Editing an antibody Fv against Candida albicans small heat shock protein 21

The target is the sHSP domain of small heat shock protein 21 from Candida albicans.

Target sequence: KYFVGFDDNVKTTEESDKYVVSYDQENLSPDEVNVDFDKQENELIITVTQETEKDGTKKSSTFHSNLKFEKPVNFDDISAEIGEQGVQVTLPKVHADHEKIVNIPIS

Starting Fv, numbered sequentially along each chain: VH: QVQLQQSGPRLVRPSQTLSLTCAISGDSISSRNVAWSWIRQSPSRGLEWLGRTLPYYSGRNDYAVSVKSRITVNPDTSRNQFTLQLNSVTPEDTALYYCARLNLRINSIYFDYWGQGTLVTVSS VL: QSALTQPASVSGSPGQSITISCTGTSSDIGSGNYVTWYQQHPDKAPKVLLYYVSNRPSGVSSRFSGSKSGNTASLTISGLQAEDQADYHCSSYARFRGYVFGGGTKLTVL

Structure prediction before any mutation:
């Protein structure tokens, strides 16, 4: 059911009316995370970029995860937040009328 | 409503330390989803970000490379304010200084509230 | 010298549309979507017009729109009005550079 990204830190839960995706990483700030949605592929894209400085040297790391969903997502209502344990993205499903016009969100 | 009120001297001699204070009302310095920054503006350099403090997310401060060796931004949670200290100033540090709140949300990062500005002249 | 290049000035007549460019590199404008436009009237602090390339905060007129292609972001003002006469600044957040601004563009309305 879940088949994109082979990263143990990403977990997807499907509920009756939504998907919930969690990326577990402590000490994130919102400017280290980008959350985008590809409407054509019905696919969530999470990018996490962190920069640390050790011994006067900057180090940069990037995590990138693409998650494709079987059921259509109502992309106008996708939300993302950072909590203590990482990033949580909520993706409401489009109910039984998936053939109707889908509004494109402004992000 | 969020308001940022600046205070501090308008004239500083070369080699001294420029110190400015930004008092916050209508928000907490420790709020999530924000950072607190200093930005200056001059005719020769335009707008220039100097540094920020983000007490909620680690207390780690970030500074622009151009001033990193001379700058400190300190939060003061008990007074709900933050300060800029810029050491060893020269006439090139003459500028209009702003404090500003950075909206810090996923995909939503911009300076949404600014102080009134303080024109600081560095001159003998 | 600013990291992002904007024209020094642009002008237009009331009712027209104008576009202000902001050109950076593949490391800033070209690498991500943290592109922001600010409007600044004389003796005032900047005010955000657009963030994340094209999003408008609440209270900003739909006459302001934004886009980017490659290393260039654009601000378009349609239905130009006298009160649009101001300086316009683009900015980019780059992970390793922090917050950078363009040199600014002075818009003169006829």
């Amino acid at each position: 059911k879940y088949f994109v990204g082979f990263d143990d830190n990403v977990k997807t839960t499907e509920e009756s009316d939504k998907y919930v995706v969690s990326y577990d990483q402590e000490n994130l700030s919102p400017d280290e995370v980008n959350v985008d949605f590809d409407k054509q592929e019905n696919e969530l894209i999470i990018t996490v970029t962190q920069e640390t400085e050790k011994d006067g040297t900057k180090k940069s790391s990037t995590f990138h995860s693409n998650l494709k969903f079987e059921k259509p997502v109502n992309f106008d209502d996708i939300s993302a937040e950072i909590g203590e344990q990482g990033v949580q993205v909520t993706l409401p499903k489009v109910h039984a009328d998936h053939e109707k016009i889908v509004n494109i969100p402004i992000s | 409503q969020v308001q940022l009120q600046q205070s501090g001297p308008r004239l500083v001699r070369p080699s001294q330390t420029l110190s400015l204070t930004c008092a916050i009302s209508g928000d907490s310095i420790s709020s999530r989803n924000v950072a607190w920054s200093w930005i200056r503006q001059s005719p020769s350099r335009g707008l220039e970000w100097l540094g920020r403090t983000l007490p909620y997310y680690s207390g780690r401060n970030d500074y622009a490379v151009s001033v990193k060796s001379r700058i400190t931004v300190n939060p003061d949670t008990s007074r709900n304010q933050f300060t800029l200290q810029l050491n060893s100033v020269t006439p090139e540090d003459t500028a209009l200084y702003y404090c500003a709140r950075l909206n810090l949300r996923i995909n939503s990062i911009y300076f949404d509230y600014w102080g009134q500005g303080t024109l600081v002249t560095v001159s003998s | 010298q600013s990291a992002l290049t904007q024209p020094a000035s642009v002008s237009g007549s009331p009712g027209q549309s104008i576009t202000i460019s902001c050109t950076g590199t593949s490391s800033d404008i070209g690498s991500g979507n943290y592109v922001t436009w600010y409007q600044q009237h004389p003796d005032k602090a900047p005010k955000v017009l657009l963030y994340y390339v094209s999003n408008r905060p609440s209270g900003v007129s739909s006459r302001f729109s934004g886009s980017k292609s490659g290393n260039t972001a654009s601000l378009t003002i349609s239905g130009l009005q006298a009160e649009d006469q101001a300086d316009y600044h683009c900015s980019s957040y780059a992970r390793f550079r922090g917050y950078v601004f363009g040199g600014g563009t002075k818009l003169t309305v006829l």

Every structure and every change in binding described here comes from computation, not measurement.

Which tag fits the prediction for VH R105->S + VL G32->I + VL R95->G against the starting design, our first reference: better, worse or tie?

Result: Tie. VL position 95 gives up its salt bridge with target E32 and its packing against E32 and E51. VH S105 grazes target P30 as the arginine did, and VL I32 now brushes target N34. New hydrogen bonds from VH R52 and VH R60 to the target may offset the loss.

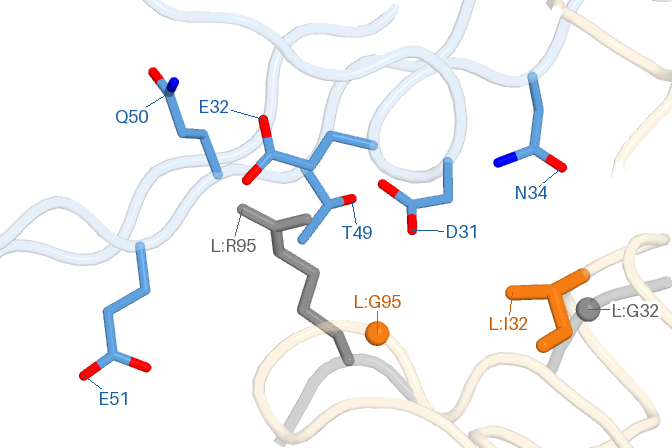
VL R95->G and VL G32->I near target E32, N34 and E51, with old side chains gray, new ones orange and target residues blue. Each close-up shows one of several predicted models, with close polar atoms joined by dashes; only those that persist from model to model count as bonds in the text.

Is predicted binding gained or reduced with VH I109->Y?

Result: Reduced, sharply. The isoleucine rests against target D31, whereas the mutant cannot be placed reliably on the target. The ring may be too large for this spot.

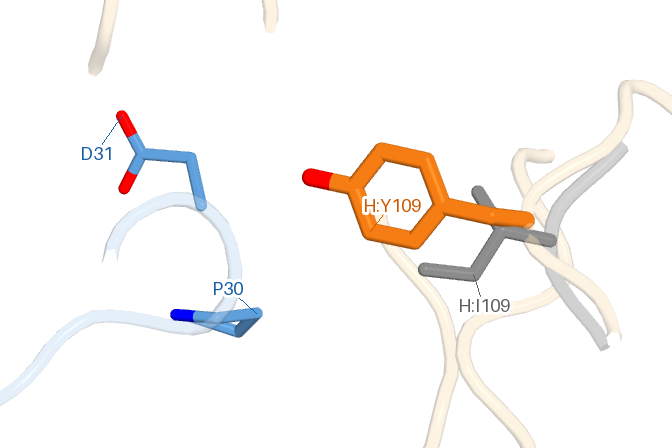
VH I109->Y with target P30 and D31, the old binder laid onto the new pose.

What verdict describes the expected effect of VL Y52->L on binding?

Result: None. Leucine cannot make the tyrosine's hydrogen bonds to target N34 and D36, and only skims N34. Those bonds seem dispensable, or are balanced by changes such as a new salt bridge from VH R32 to target E81.

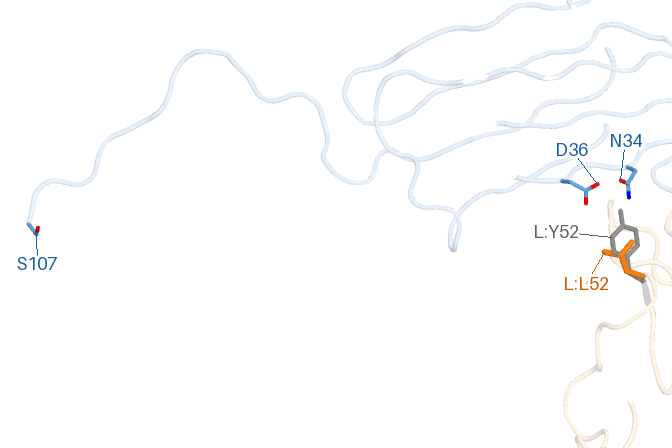
VL Y52->L beside target N34 and D36.

Is the VL Y34->F mutant predicted to be better, worse or a tie?

Result: Tie. Removing the hydroxyl removes hydrogen bonds to target N34 and the V33 backbone, but the ring packs against target D31 and N34. That packing, with new hydrogen bonds from VL R95 to target T49 and VL Y99 to target D31, may compensate.

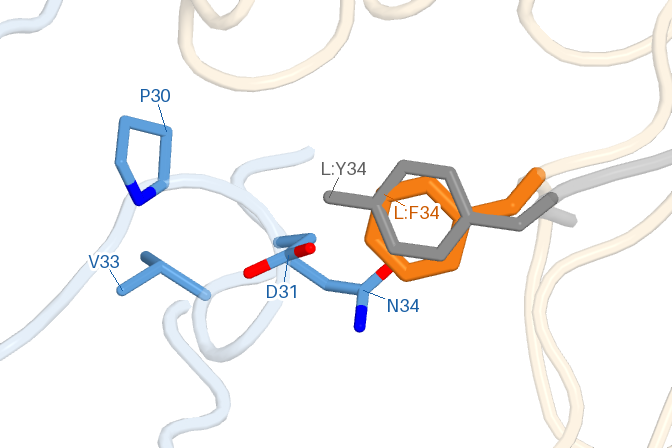
VL Y34->F among target P30, D31, V33 and N34.

Does VH N33->Y + VH I106->L + VL R95->G raise or reduce modelled binding?

Result: Neither; it is about unchanged. VH I106 nestles among target P30, V33, V35, A80, E81 and I82, of which leucine keeps P30 and I82 in a shifted pose. VH Y33 lightly meets target A80 to I82, where asparagine grazed P30, and VL G95 forfeits the salt bridge to target E32.

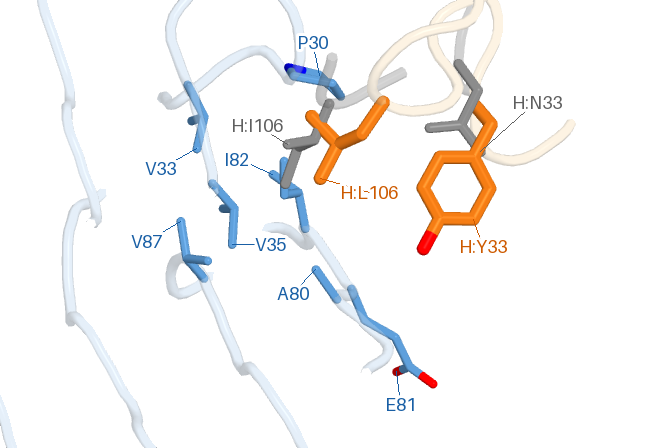
VH I106->L and VH N33->Y with target P30, V33, V35 and A80 to I82.

What is the predicted consequence of VH I106->W + VL Y34->N + VL F96->L?

Result: Decline. No trustworthy pose emerges. Tryptophan may overfill the patch that holds VH I106, but the mutant also removes the VL Y34 ring near target V33 and N34 and the VL F96 ring on target E51, so no single edit can be blamed.

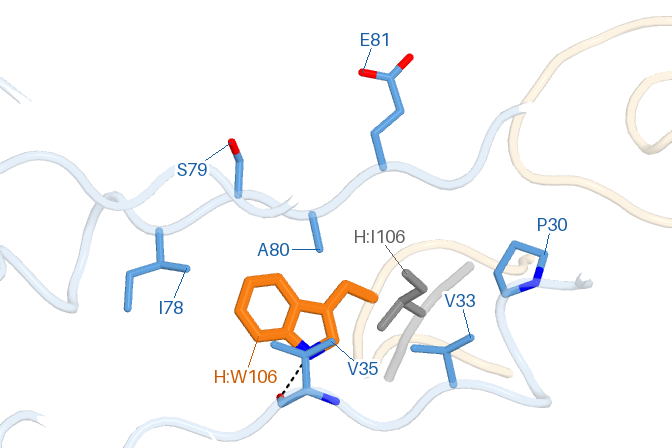
VH I106->W near target P30, V33, V35 and A80.

How would you tag the prediction for VH N33->V + VH I109->Y + VL Y34->I: better, worse or tie?

Result: Worse, by a wide margin, and the new contacts are uncertain. Tyrosine in place of VH I109, beside target D31, was already damaging alone and could account for this. The cost of replacing the lightly engaged VH N33 or the hydrogen-bonding VL Y34 cannot be separated out.

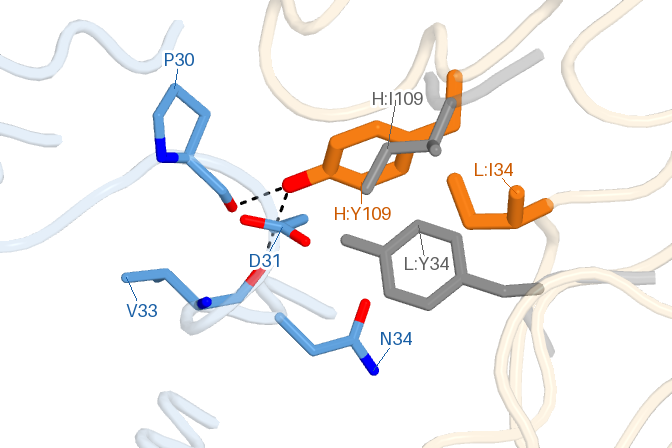
VH I109->Y and VL Y34->I with target P30, D31, V33 and N34.

Is computed binding gained or reduced with VH I109->G?

Result: Neither; it stays about level. Glycine loses the packing on target D31, while VH R32 gains a salt bridge to target E81 and VH S58 a hydrogen bond to target N27. Emptying this position appears easier to accommodate than enlarging it.

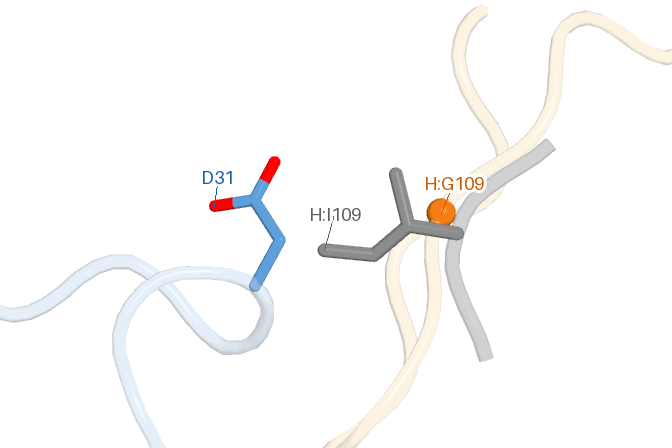
VH I109->G next to target D31.

Which word sums up the modelled effect of VH N107->F?

Result: Decline. This CDR-H3 asparagine hydrogen-bonds to the backbone of target V35, in a strand. A phenylalanine side chain cannot do that and adds bulk. Either could matter, but the mutant's placement is too uncertain to tell.

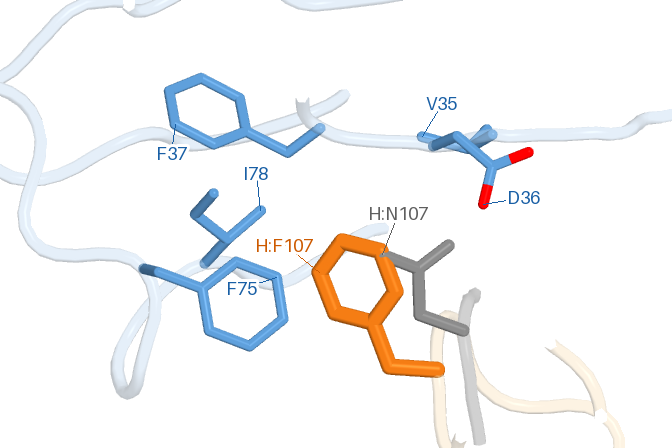
VH N107->F with target V35, D36 and F37, the old binder superposed on the new pose.

Better, worse or tie: what is predicted for VH N107->K + VH I109->H + VL Y34->L?

Result: Much worse, with no dependable pose. The replaced residues contact target V35, D31, V33 and N34, so disturbing them together plausibly loosens the grip on that whole stretch.

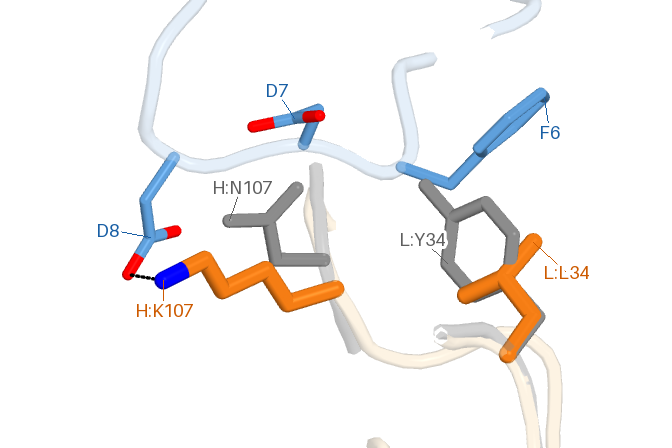
VH N107->K and VL Y34->L with target F6, D7 and D8, the old binder laid onto the new pose.

Is binding expected to rise or fall with VH I106->L + VL Y34->R + VL R95->G?

Result: Neither; it is much the same. The pose shifts, and VH L106 keeps only target V35 and A80 from the isoleucine's patch. VL R34 hydrogen-bonds to the target backbone at D31 and V33, partly taking over the tyrosine's role. The VL R95 salt bridge again disappears without a net penalty.

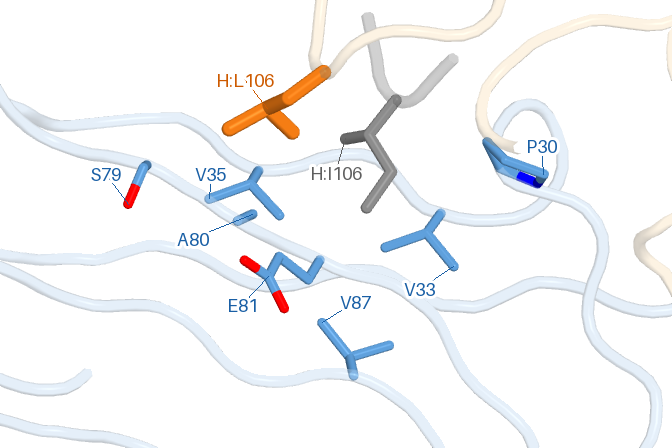
VH I106->L amid target P30, V33, V35 and A80.

What verdict captures the predicted effect of VH R105->Y + VH I106->M + VH I109->K?

Result: Decline, and a steep one. The original CDR-H3 residues lie against target P30, D31 and the patch around V35 and A80, and the mutant finds no convincing fit. Lysine near acidic D31 might look attractive, yet every mutant with a larger residue at VH 109 has fared badly.

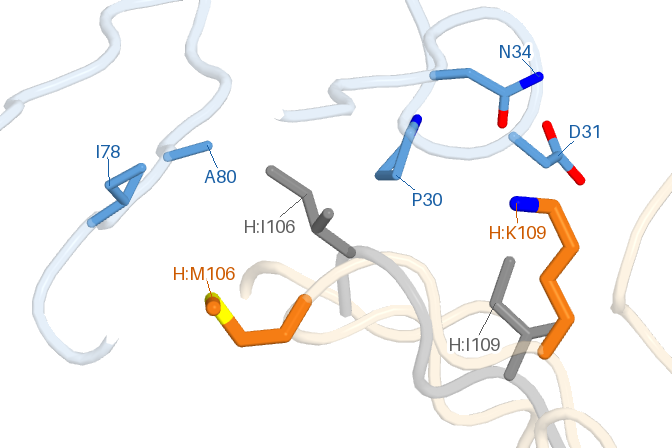
VH I106->M and VH I109->K with target P30, D31 and A80, the old binder overlaid on the new pose.

Should the prediction for VL F96->G be tagged better, worse or tie?

Result: Better, by a lot, and this mutant becomes the reference. The CDR-L3 phenylalanine leans on target E51, which glycine hardly reaches. Elsewhere VH R52 and VH R60 gain hydrogen bonds to target S29 and the N27 backbone respectively, and VH I109 adds packing on target P30, though VL Y93 loses its bond to target D31. An oily ring may suit this acidic surface poorly, or glycine may let the loop settle. The same contacts appeared in the first mutant, a tie, so they alone do not explain the gain.

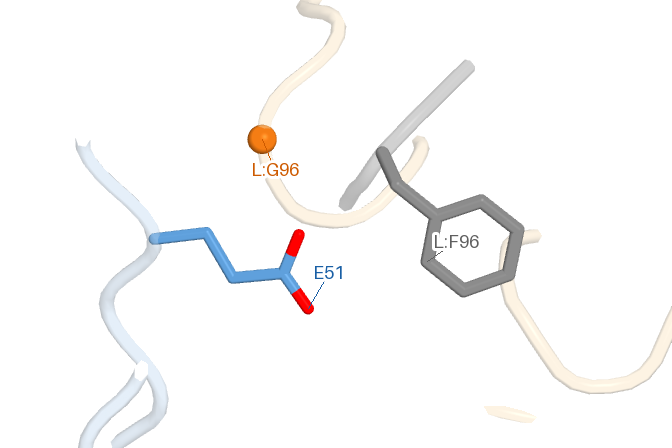
VL F96->G beside target E51.

Is modelled binding gained or reduced with VH I106->F?

Result: Greatly reduced. The isoleucine's broad packing, from target P30 and V35 across to I82, gives way to an unresolved pose. Since leucine appeared in ties and tryptophan in a decline, this patch probably prefers a compact aliphatic side chain to a ring.

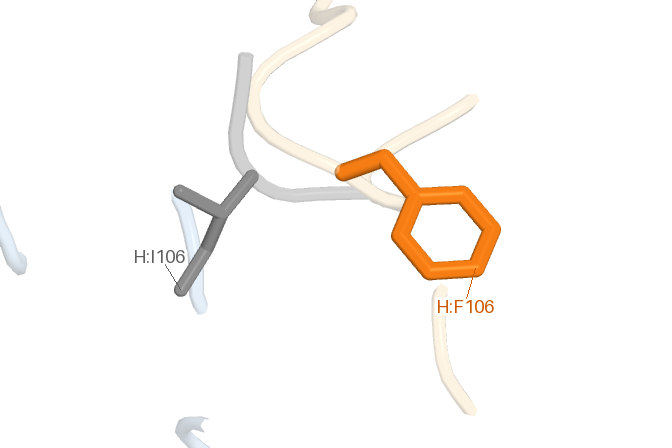
VH I106->F, the old binder laid onto the new pose, with no target residue near enough to draw.

What does VH R105->K do to predicted binding?

Result: Improvement, though slight, and the edit joins the reference. Both side chains are positive and only graze target P30. Any benefit may be indirect, as VL Y93 picks up packing on target E32 and VL R95 on target E51.

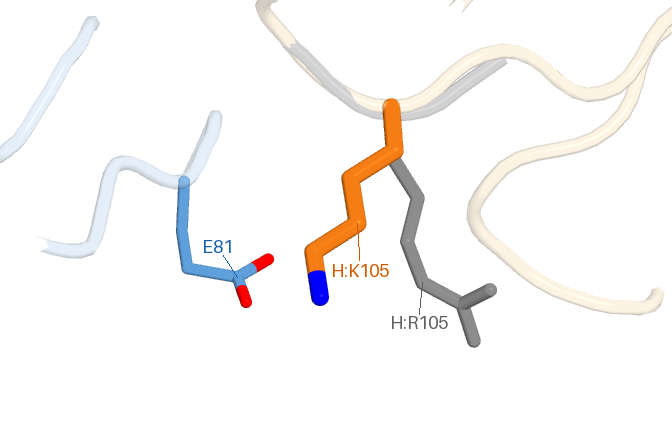
VH R105->K with target E81.

Does VL S31->G come out better, worse or tied in the prediction?

Result: Worse. Neither residue holds a lasting contact with the target, but nearby VL Y34 loses a hydrogen bond to the backbone of target P30. Serine may help keep CDR-L1 in shape, where glycine loosens it.

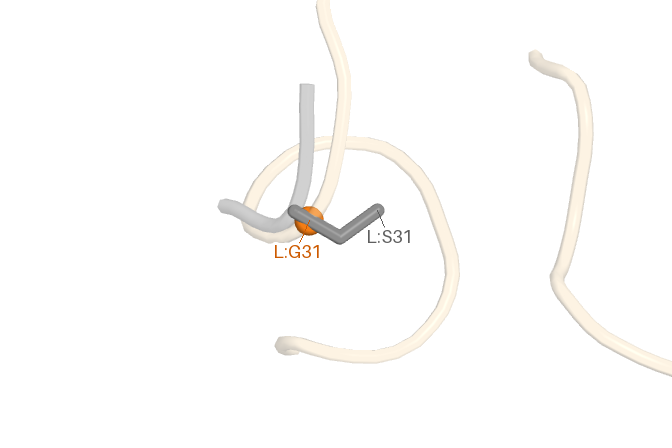
VL S31->G, with no target residue close enough to show.

Is expected binding gained or reduced with VL Y93->R?

Result: Neither; it barely moves. Tyrosine packs against target D31 and E32, while arginine concentrates on D31, adding a salt bridge and a backbone hydrogen bond. Changes elsewhere may cancel this: VH R60 loses a salt bridge with target E32, and VH K68 comes near the like-charged target K58.

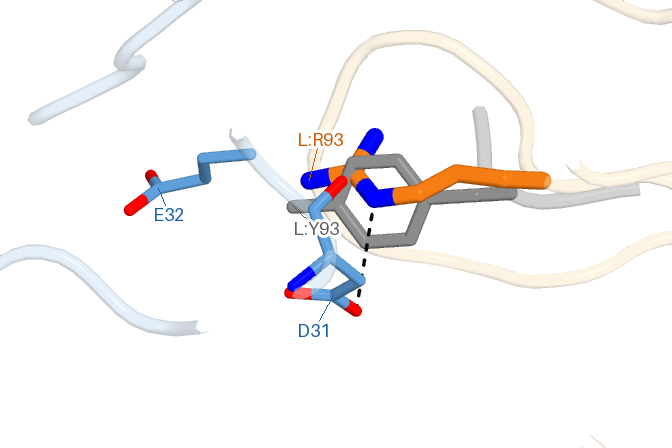
VL Y93->R beside target D31 and E32.

Which word describes the computed effect of VH L102->Q + VL G32->S + VL G98->T?

Result: Improvement, a small one, and all three edits enter the reference. VH Q102 drops a faint contact with target D31, VL S32 skims target N34 as glycine did, and VL position 98 still makes no stable contact. VL R97 gains packing on target E32, while VH R52 and VH R60 lose polar contacts. These changes do not clearly explain the gain or single out an edit.

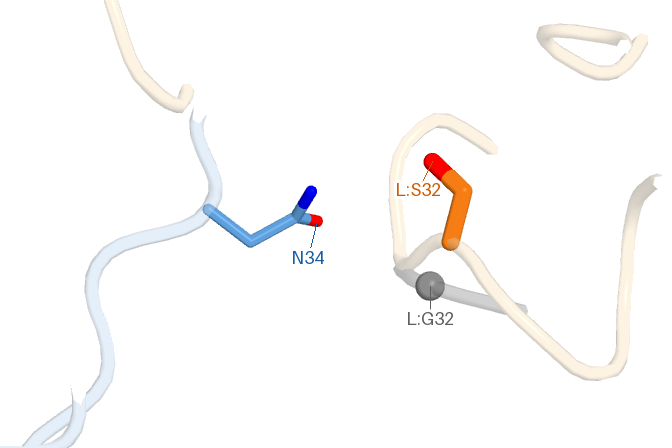
VL G32->S near target N34.

Which tag does the prediction give VL G96->F: better, worse or tie?

Result: Worse, so glycine stays. Where glycine only brushes target E51, the restored phenylalanine packs against target E51, T52 and K58 and bonds to E51 through its own backbone. Richer contacts do not explain a decline, but swaps in both directions favor glycine, perhaps because of the loop shape it allows.

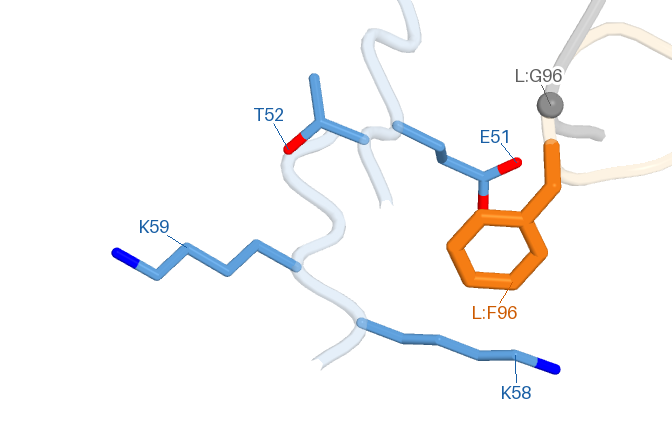
VL G96->F with target E51, T52, K58 and K59.

The best design overall carries VH L102->Q + VH R105->K + VL G32->S + VL F96->G + VL G98->T. It is predicted to bind far better than the start, with a confidently modelled interface.

Final sequence: VH: QVQLQQSGPRLVRPSQTLSLTCAISGDSISSRNVAWSWIRQSPSRGLEWLGRTLPYYSGRNDYAVSVKSRITVNPDTSRNQFTLQLNSVTPEDTALYYCARQNLKINSIYFDYWGQGTLVTVSS VL: QSALTQPASVSGSPGQSITISCTGTSSDIGSSNYVTWYQQHPDKAPKVLLYYVSNRPSGVSSRFSGSKSGNTASLTISGLQAEDQADYHCSSYARGRTYVFGGGTKLTVL

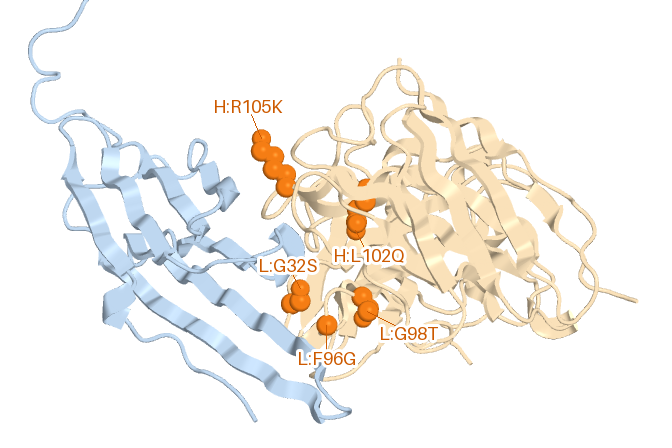
The whole final complex, with the target pale blue, the binder pale orange and the side chains that differ from the start as orange spheres.

What does this target want from a binder? The predictions favor compact aliphatic packing from CDR-H3, surrounded by polar partners. VH I106 fills the patch formed by target P30, V33, V35 and A80 to I82, VH L104 and VH I109 cover target P30 and D31, and the small amide of VH N107 bonds to the target V35 backbone. Around them, VH R32, VH R52 and VH K68 pair with target E81, D31 and E53 respectively, although no mutant tests those charges.

In VL, Y34, Y52, Y93 and Y99 line the target stretch from P30 to D36. There is some latitude here, since phenylalanine at VL 34, leucine at VL 52 and arginine at VL 93 each tie. The clearest predicted gain comes from glycine at VL 96, with a slight one from lysine at VH 105.

The predictions argue against aromatic rings at VH 106 and VH 107, larger side chains at VH 109, glycine at VL 31 and phenylalanine at VL 96. They also warn against judging an edit by its own contacts, because an added salt bridge or extra packing need not improve the design as a whole.